Scientist: The target is gamma-DL-glutamyl hydrolase from Hyphomicrobiales, with this sequence: MTWLNRYVGIPFVSRGRTKAGLDCWGLVRLIYAQELGIELPSYGEIAAHDLISVSREVTSGKDGEAWGEVDRHYLRPFDVVVMRYHGSRRIGHVGTVADATTMIHVEEASAAVVVPLAHFTIRERIACFRRHRFLA

The starting design is a 93-residue minibinder: MSESLKKLRKLAGLDSDEELASELKKLGLNIDNIPESYADKYVSDFIMRALYELNEEEIYEEDKEYTLEEAIALAKKYSKDHPEIKEMLEKIQ

Here is the predicted structure of the unmutated complex.
Amino acid sequence: MTWLNRYVGIPFVSRGRTKAGLDCWGLVRLIYAQELGIELPSYGEIAAHDLISVSREVTSGKDGEAWGEVDRHYLRPFDVVVMRYHGSRRIGHVGTVADATTMIHVEEASAAVVVPLAHFTIRERIACFRRHRFLA
Amino acid sequence: MSESLKKLRKLAGLDSDEELASELKKLGLNIDNIPESYADKYVSDFIMRALYELNEEEIYEEDKEYTLEEAIALAKKYSKDHPEIKEMLEKIQ
Repeated sequence: MTWLNRYVGIPFVSRGRTKAGLDCWGLVRLIYAQELGIELPSYGEIAAHDLISVSREVTSGKDGEAWGEVDRHYLRPFDVVVMRYHGSRRIGHVGTVADATTMIHVEEASAAVVVPLAHFTIRERIACFRRHRFLA
Repeated sequence: MSESLKKLRKLAGLDSDEELASELKKLGLNIDNIPESYADKYVSDFIMRALYELNEEEIYEEDKEYTLEEAIALAKKYSKDHPEIKEMLEKIQ
């Protein structure tokens, strides 16, 4: 799968929404626009540390109208990985499934990077997986 | 290697600094360049996950982001009644 190469290395920028720099939601949004032609809400007023609105939109929404729940054994590329903040149960991070065992994400620690979902520093933070209705 | 990275290695059950470096490289991280504050966050993640798994009411605040010091203090409070928490804390002393 080579579409990942377009994103790997893009730097973290708080509230970033472009190839010049992205926050975690910005990366998901850019991937959906570029690879799928699906326009996701920007939430541009939300700081990277305060992802409550993004979390609520992806995890619960209006009866899951835009997003459906996905079992971890049936992941497909472009499913969204919903994750907790460091040291918290609060939802505060997201990534995009690359394949059955990996996701691409970006956060302050590094530029956009593909990581194993089972990695002990990643696995502990995963709350759930979501699939966009247009991909169902 | 920083103190928090040593703690992380022990919590993850890794036998050597080389194993920790290899695991961090999978995340795109160089063990020599990780800020102590980020190492603290990884340790805090482990501690808070162990507390979450106790599945008891009011152990922690749902909307709070716990620092490493706060996570350790909370774990110490519950270690007397939870051998798995006590064992975890002993690994990082």

Where does it sit?

Colleague: Every structure and binding outcome here is a model's prediction, not a measurement. The site centres on two target loops, H86 to R90 and H119 to T121, flanked by the charged R84, E124 and R125. The binder's L8, A12, L14 and F46 gather around target F120, while its second helix meets target H119. Its third helix runs past target H86 and G87, and the loop after it reaches target S88 and R89. Each mutant is compared with the reference, the best design so far.

Scientist: What does E62D do in that binder loop?

Colleague: Predicted affinity is essentially unchanged, so the starting design remains the reference. Aspartate is shorter than glutamate but has the same charge, and it keeps the salt bridge to target R89.

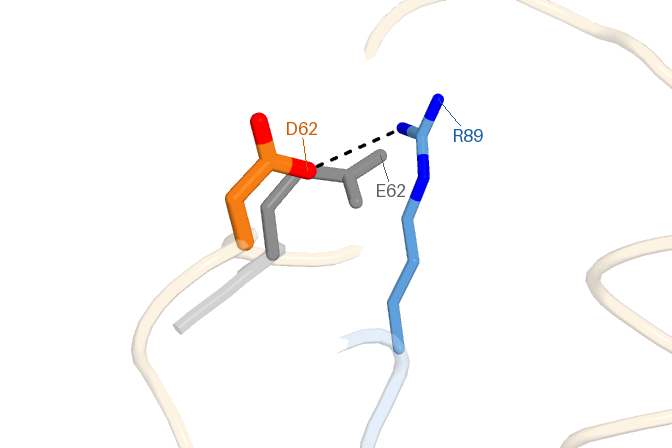
E62D beside target R89, with the old side chain in gray, the new one in orange and target residues in blue. In every panel, a dashed line is a polar contact in that particular model; a bond that most other predictions lack is treated as absent in the text.

Scientist: And E62D together with L24A and Y42A?

Colleague: That mutant comes out far behind in the prediction, with no reliable placement on the target. In the reference, Y42 on helix 3 rests against target H86 and T121, while L24 on helix 2 only grazes target H119. Losing the aromatic ring is a plausible cause, though it is not tested alone.

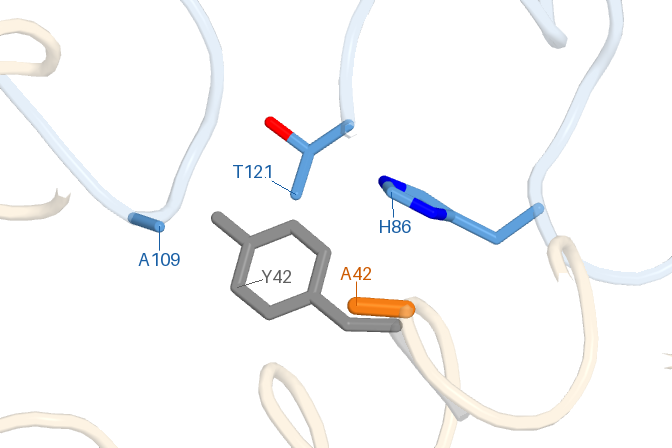
Y42A with target H86, A109 and T121.

Scientist: What about S44V, on helix 3?

Colleague: It is predicted to be harmless, but brings no advantage and is not kept. Serine hardly reaches target G87, whereas the bulkier valine packs against it. An added contact need not improve a design.

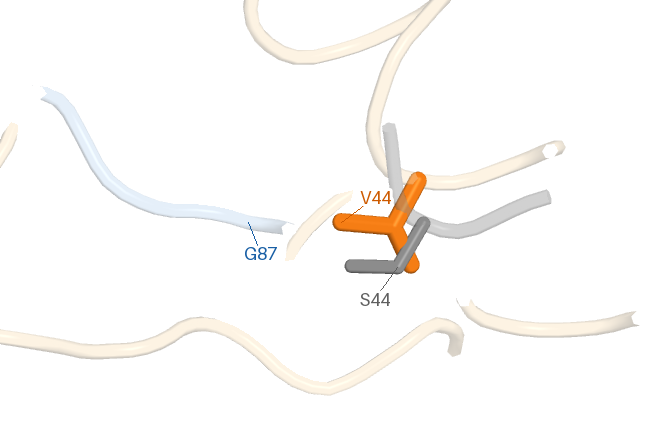
S44V next to target G87.

Scientist: One helical turn along, how does M48V fare?

Colleague: It performs about like the reference in silico, so methionine stays. Methionine lies against target G87, and valine touches both G87 and S88, suggesting that a shorter hydrophobic side chain can cover this loop too.

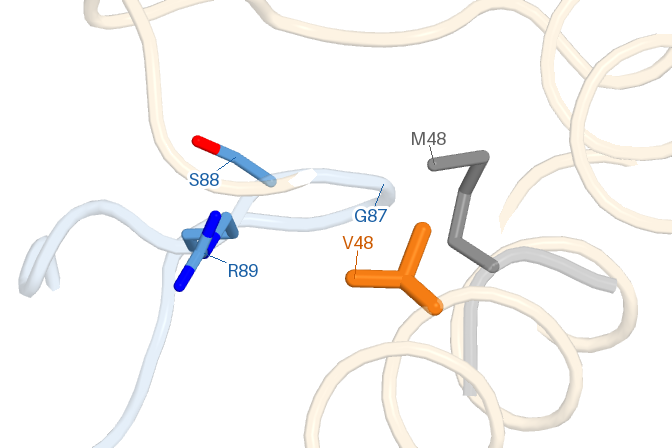
M48V with target G87, S88 and R89.

Scientist: Suppose L14N, Y38D, M48K and R49G come together.

Colleague: The predicted effect is strongly negative, and the binder's position becomes uncertain. The mutations put polar or charged groups where L14 meets target F120, Y38 meets target E108 and A109, and M48 meets target G87. Glycine also removes R49's salt bridge to target E124 and may loosen helix 3. Any of these could contribute.

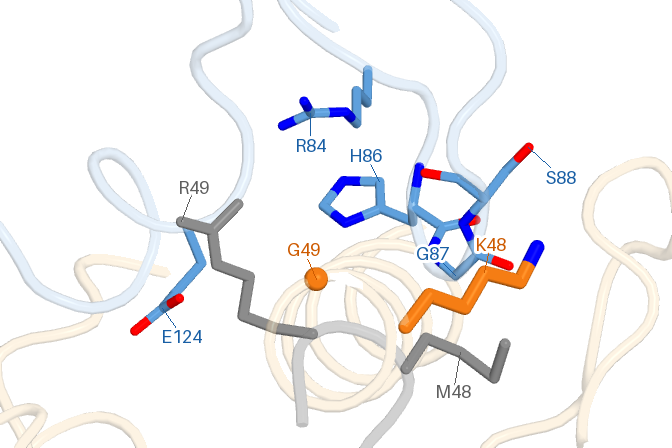
R49G and M48K laid onto the earlier design's pose, near target R84, G87 and E124.

Scientist: How about Y42F, D45N and F46H, all on helix 3?

Colleague: They come out roughly level in the prediction and are not adopted. F42 keeps target T121 but lets go of H86. N45 loses aspartate's hydrogen bond to target H86 while keeping the one to the G87 backbone. H46 gives up the packing on target F120. The contacts don't explain why these losses cost so little.

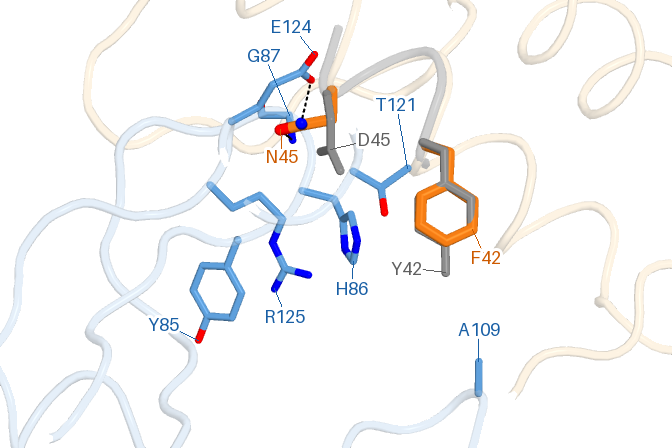
D45N and Y42F among target H86, G87, T121 and R125.

Scientist: What happens with Y38E alone?

Colleague: Predicted affinity is higher, and this mutant becomes the reference. The tyrosine, early in helix 3, lies against target E108 and A109, while glutamate makes no lasting target contact. Elsewhere, binder L20 gains packing on target F120 and binder F46 on target E124, while some helix 2 contacts with target H119 and T121 disappear. The binder may settle differently, but the local contacts don't explain the gain.

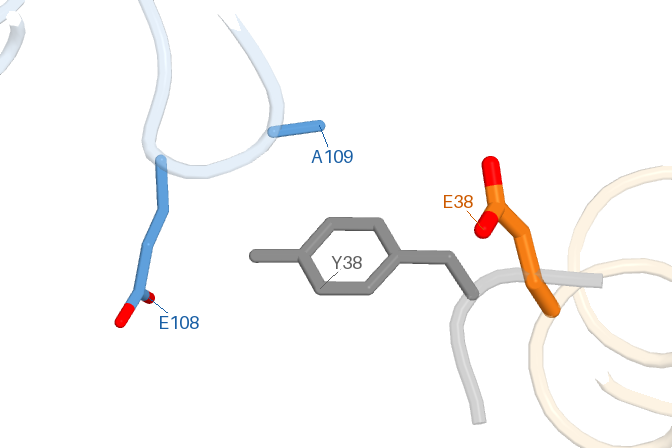
Y38E with target E108 and A109.

Scientist: With E38 in place, what do L20V, L24F, Y42L and Y66R do?

Colleague: They underperform badly in silico, leaving no dependable pose. In the reference, L20 and L24 both touch target F120, so resizing them may spoil the fit around its ring. Y42L removes the aromatic ring beside target H86 and T121. Y66 bonds to target G87 through its backbone, which makes that side chain's role harder to judge.

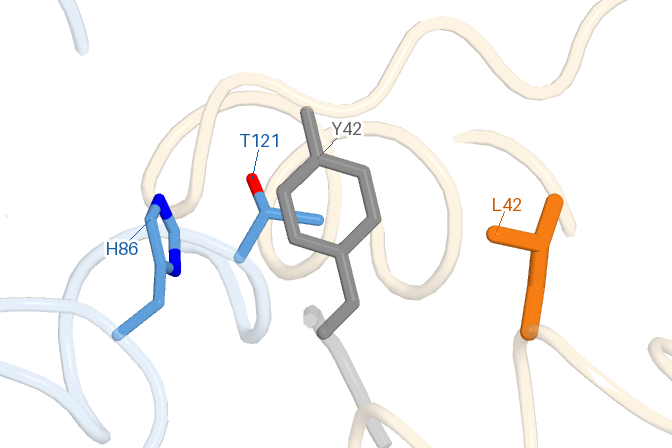
Y42L laid onto the earlier design's pose, with target H86 and T121.

Scientist: And L20W, K41T and E65Y?

Colleague: Predicted affinity is much lower, and no clear complex emerges. The original residues touch target F120, H86 and S88, respectively. Tryptophan may be too large for the cluster around F120, though the other mutations could matter as much.

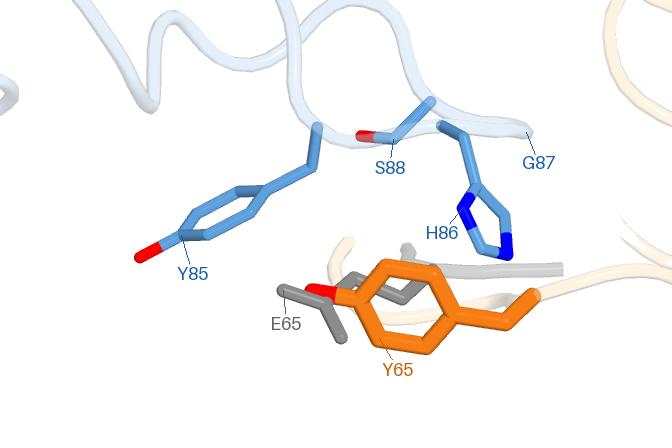
E65Y near target Y85, H86, G87 and S88.

Scientist: What comes of E23N and L27M on helix 2, plus F46P?

Colleague: The set is predicted to be very harmful, and its contacts cannot be assigned. In the reference, E23 meets target H119 and F120, L27 meets target V115 and H119, and F46 meets target F120 and E124. Proline is a natural suspect, since it removes the ring and interrupts backbone hydrogen bonding within helix 3.

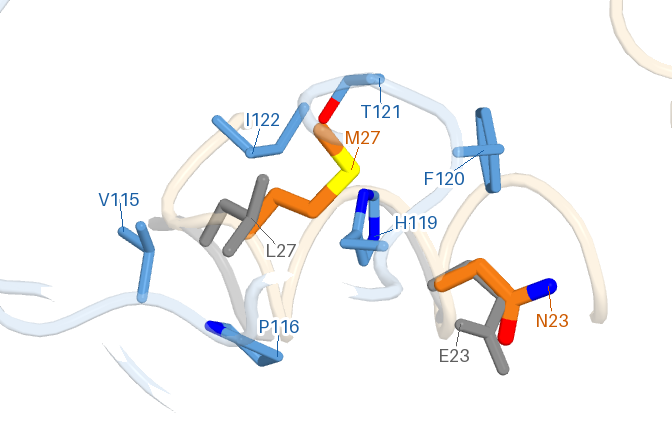
L27M and E23N laid onto the earlier design's pose, near target V115, H119 and F120.

Scientist: How do L27A, S44T and R49E compare?

Colleague: This mutant outperforms the reference in silico and replaces it. R49 on helix 3 sits close to target R84, positive against positive, and E49 turns that into a salt bridge. That may outweigh its new proximity to the negative target E124 and a lost hydrogen bond to the target R123 backbone. A27 keeps target H119 but loses V115, and T44, like serine, only brushes target G87. The charge reversal is an appealing explanation, but it is not isolated.

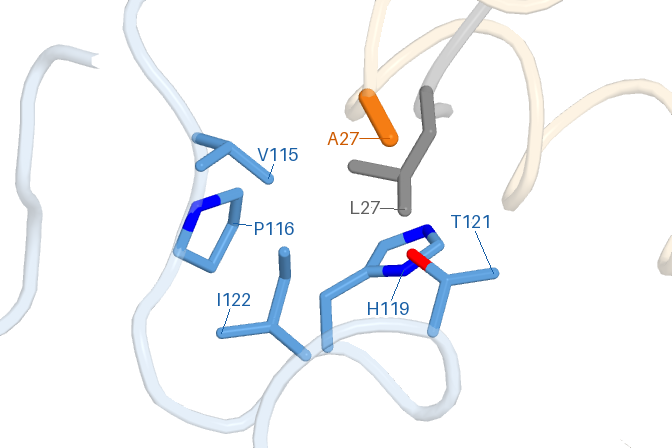
L27A with target V115, P116, H119, T121 and I122.

Scientist: From that reference, what about E23Q, D45E and Y60F?

Colleague: They fall far behind in the prediction, with no trustworthy arrangement on the target. D45 hydrogen-bonds to target H86 and the G87 backbone, and glutamate's extra carbon may misplace the carboxylate. E23 against target H119 and F120, and Y60 against target R89, also change. Conservative mutations can be costly in combination.

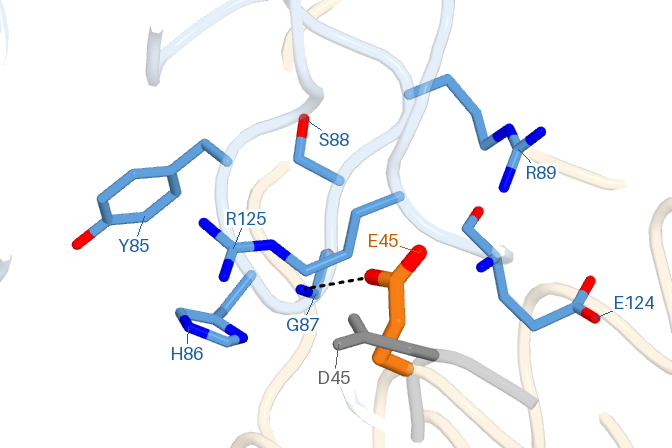
D45E among target H86, G87, R125 and their neighbours.

Scientist: Take Y42N, F46W, M48G and Y60V.

Colleague: Predicted affinity drops sharply, and the pose is unresolved. Y42, M48 and Y60 all shrink, probably withdrawing cover from target H86, G87 and R89, while F46 grows beside target F120 and E124. Gaps, crowding and a more flexible helix are all possible causes.

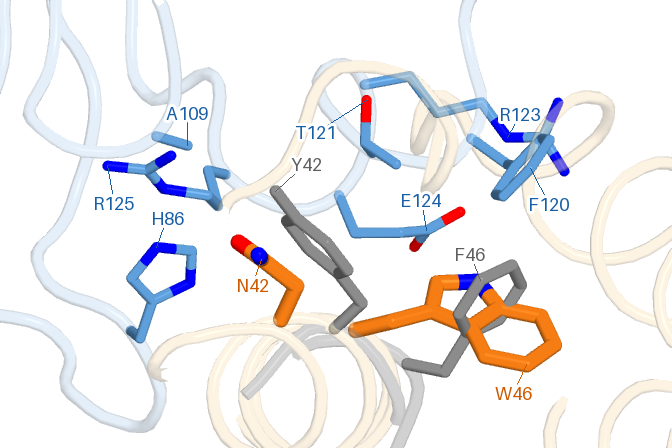
Y42N and F46W laid onto the earlier design's pose, near target H86, F120, T121 and E124.

Scientist: What does Y52W do, late in helix 3?

Colleague: Its predicted effect is neutral, so the reference stands. Tyrosine lies against target R84, S88 and R89 and hydrogen-bonds to the backbone of the latter two. Tryptophan loses those bonds but extends the packing to target G87, perhaps an even trade.

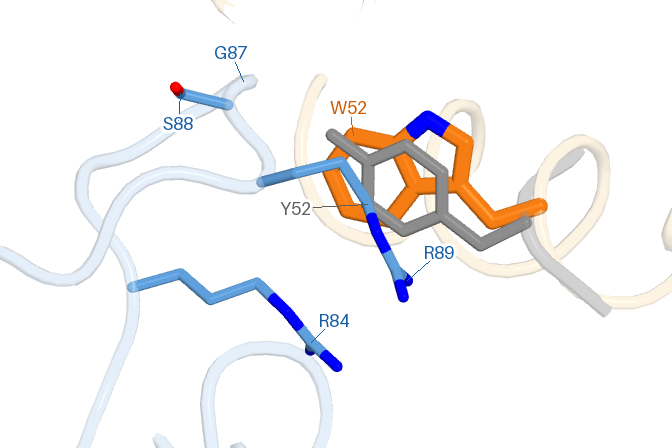
Y52W with target R84, G87, S88 and R89.

Scientist: And G28F, D45H and K64T?

Colleague: The mutant underperforms by a wide margin in silico and cannot be placed with confidence. Histidine may not fit where D45 bonds to target H86 and G87. G28, just within reach of target S110 and V113, may give its loop a flexibility that phenylalanine lacks. K64 bonds to target S88 through its backbone, which threonine could in principle still do.

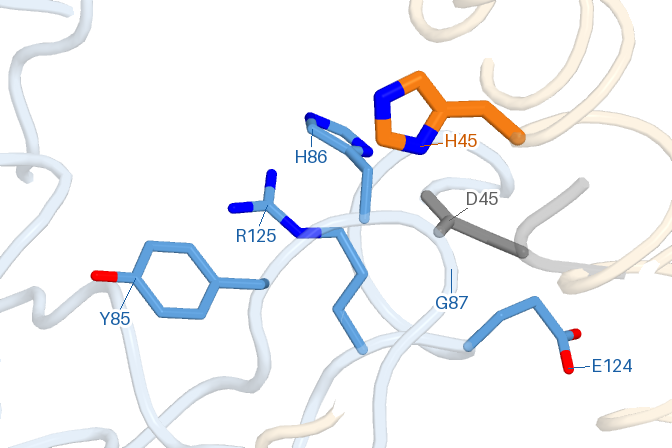
D45H laid onto the earlier design's pose, near target H86, G87 and R125.

Scientist: What is the result of E38D, K41E, L51F and E62D?

Colleague: Predicted affinity is lower, so none is kept. Position 38 still skims target A109, 41 still touches target H86, and 51 has no stable target contact either way. D62 gains a salt bridge and Y60 a hydrogen bond to target R89, while M48 loses target G87. These contacts don't readily account for the decline.

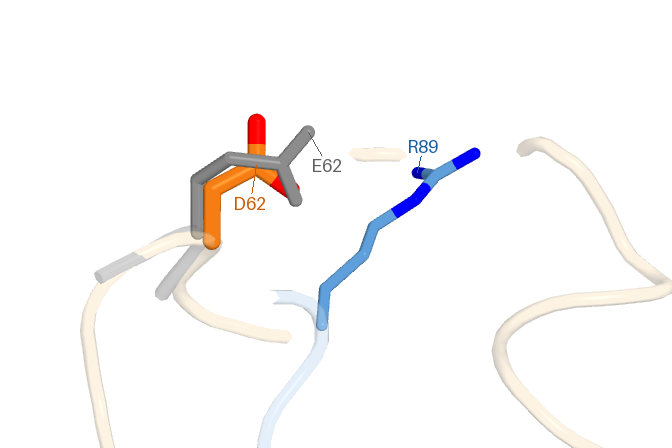
E62D beside target R89.

Scientist: How about K41G, Y52W, E57P and E61D?

Colleague: This mutant comes out ahead in the prediction and becomes the reference. G41 gives up most of lysine's contact with target H86, and binder E38 now hydrogen-bonds to that histidine, possibly using the freed space, though it also nears the negative target E107. W52 covers target G87, S88 and R89 without tyrosine's hydrogen bonds. Y60 gains a hydrogen bond to target R89 and M48 loses target G87, as in the previous mutant. Loop positions 57 and 61 have no steady partner on the target before or after. Since Y52W alone is neutral, the gain probably needs at least one of the others.

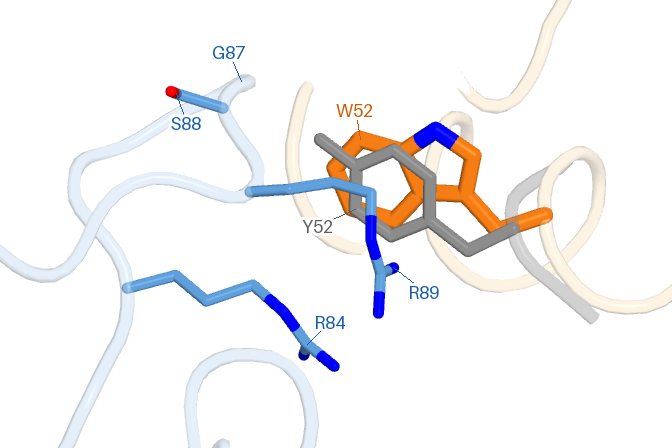
Y52W alongside target R84, G87, S88 and R89.

Scientist: On that background, what do E23Q, A27H, Y42H and D45R do?

Colleague: The predicted effect is large and negative, with no convincing pose. Arginine replaces the small D45, bonded to target H86 and G87, with a long, positive side chain near target R125, so crowding and repulsion are plausible. The other mutations alter residues facing target H119, F120, H86 and T121, and may share the blame.

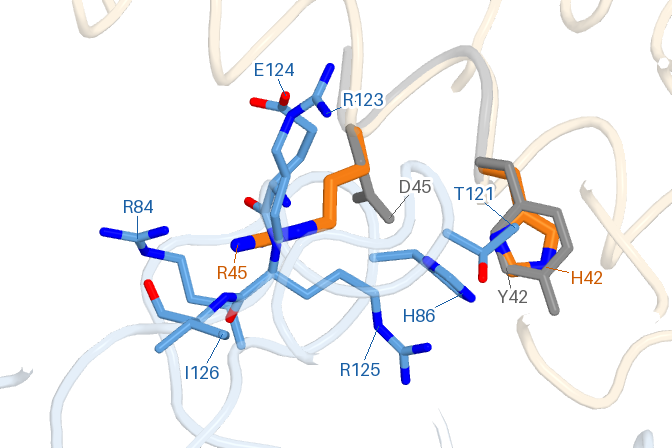
D45R and Y42H laid onto the earlier design's pose, near target H86, T121 and R125.

Scientist: Which design is best overall?

Colleague: The one carrying Y38E, then L27A, S44T and R49E, then K41G, Y52W, E57P and E61D. Its predicted affinity is far higher than the starting design's, and its interface is modelled with confidence. Its sequence is: MSESLKKLRKLAGLDSDEELASELKKAGLNIDNIPESEADGYVTDFIMEALWELNEPEIYDEDKEYTLEEAIALAKKYSKDHPEIKEMLEKIQ

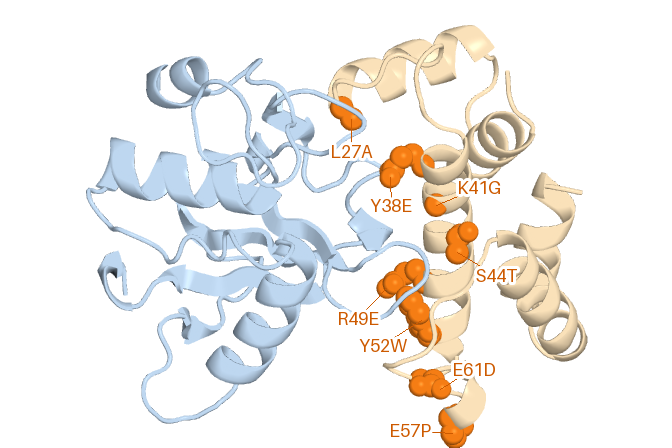
The final complex, with the target in pale blue, the binder in pale orange and the side chains that differ from the start as orange spheres.

Scientist: So what does this target want from a binder?

Colleague: The predictions favor a hydrophobic cluster around target F120, here binder L8, A12, L14, L20, L24 and F46, with a backbone hydrogen bond from E23 to target H119. Alanine is enough at 27.

Beside target H86 and G87, they favor tyrosine or phenylalanine at binder position 42 and a short hydrogen-bonding side chain, aspartate or asparagine, at 45. Either tyrosine or tryptophan at 52 covers target S88 and R89, while Y60 meets target R89 and the Y66 backbone pairs with target G87. The best design also has glutamate at 49, facing target R84, and at 38, the only mutation predicted to help on its own.

The predictions disfavor combinations that shrink 42, enlarge 45, resize the leucines around target F120 or put proline within helix 3. Those warnings all come from mutants with several mutations, so each individual cause remains an inference.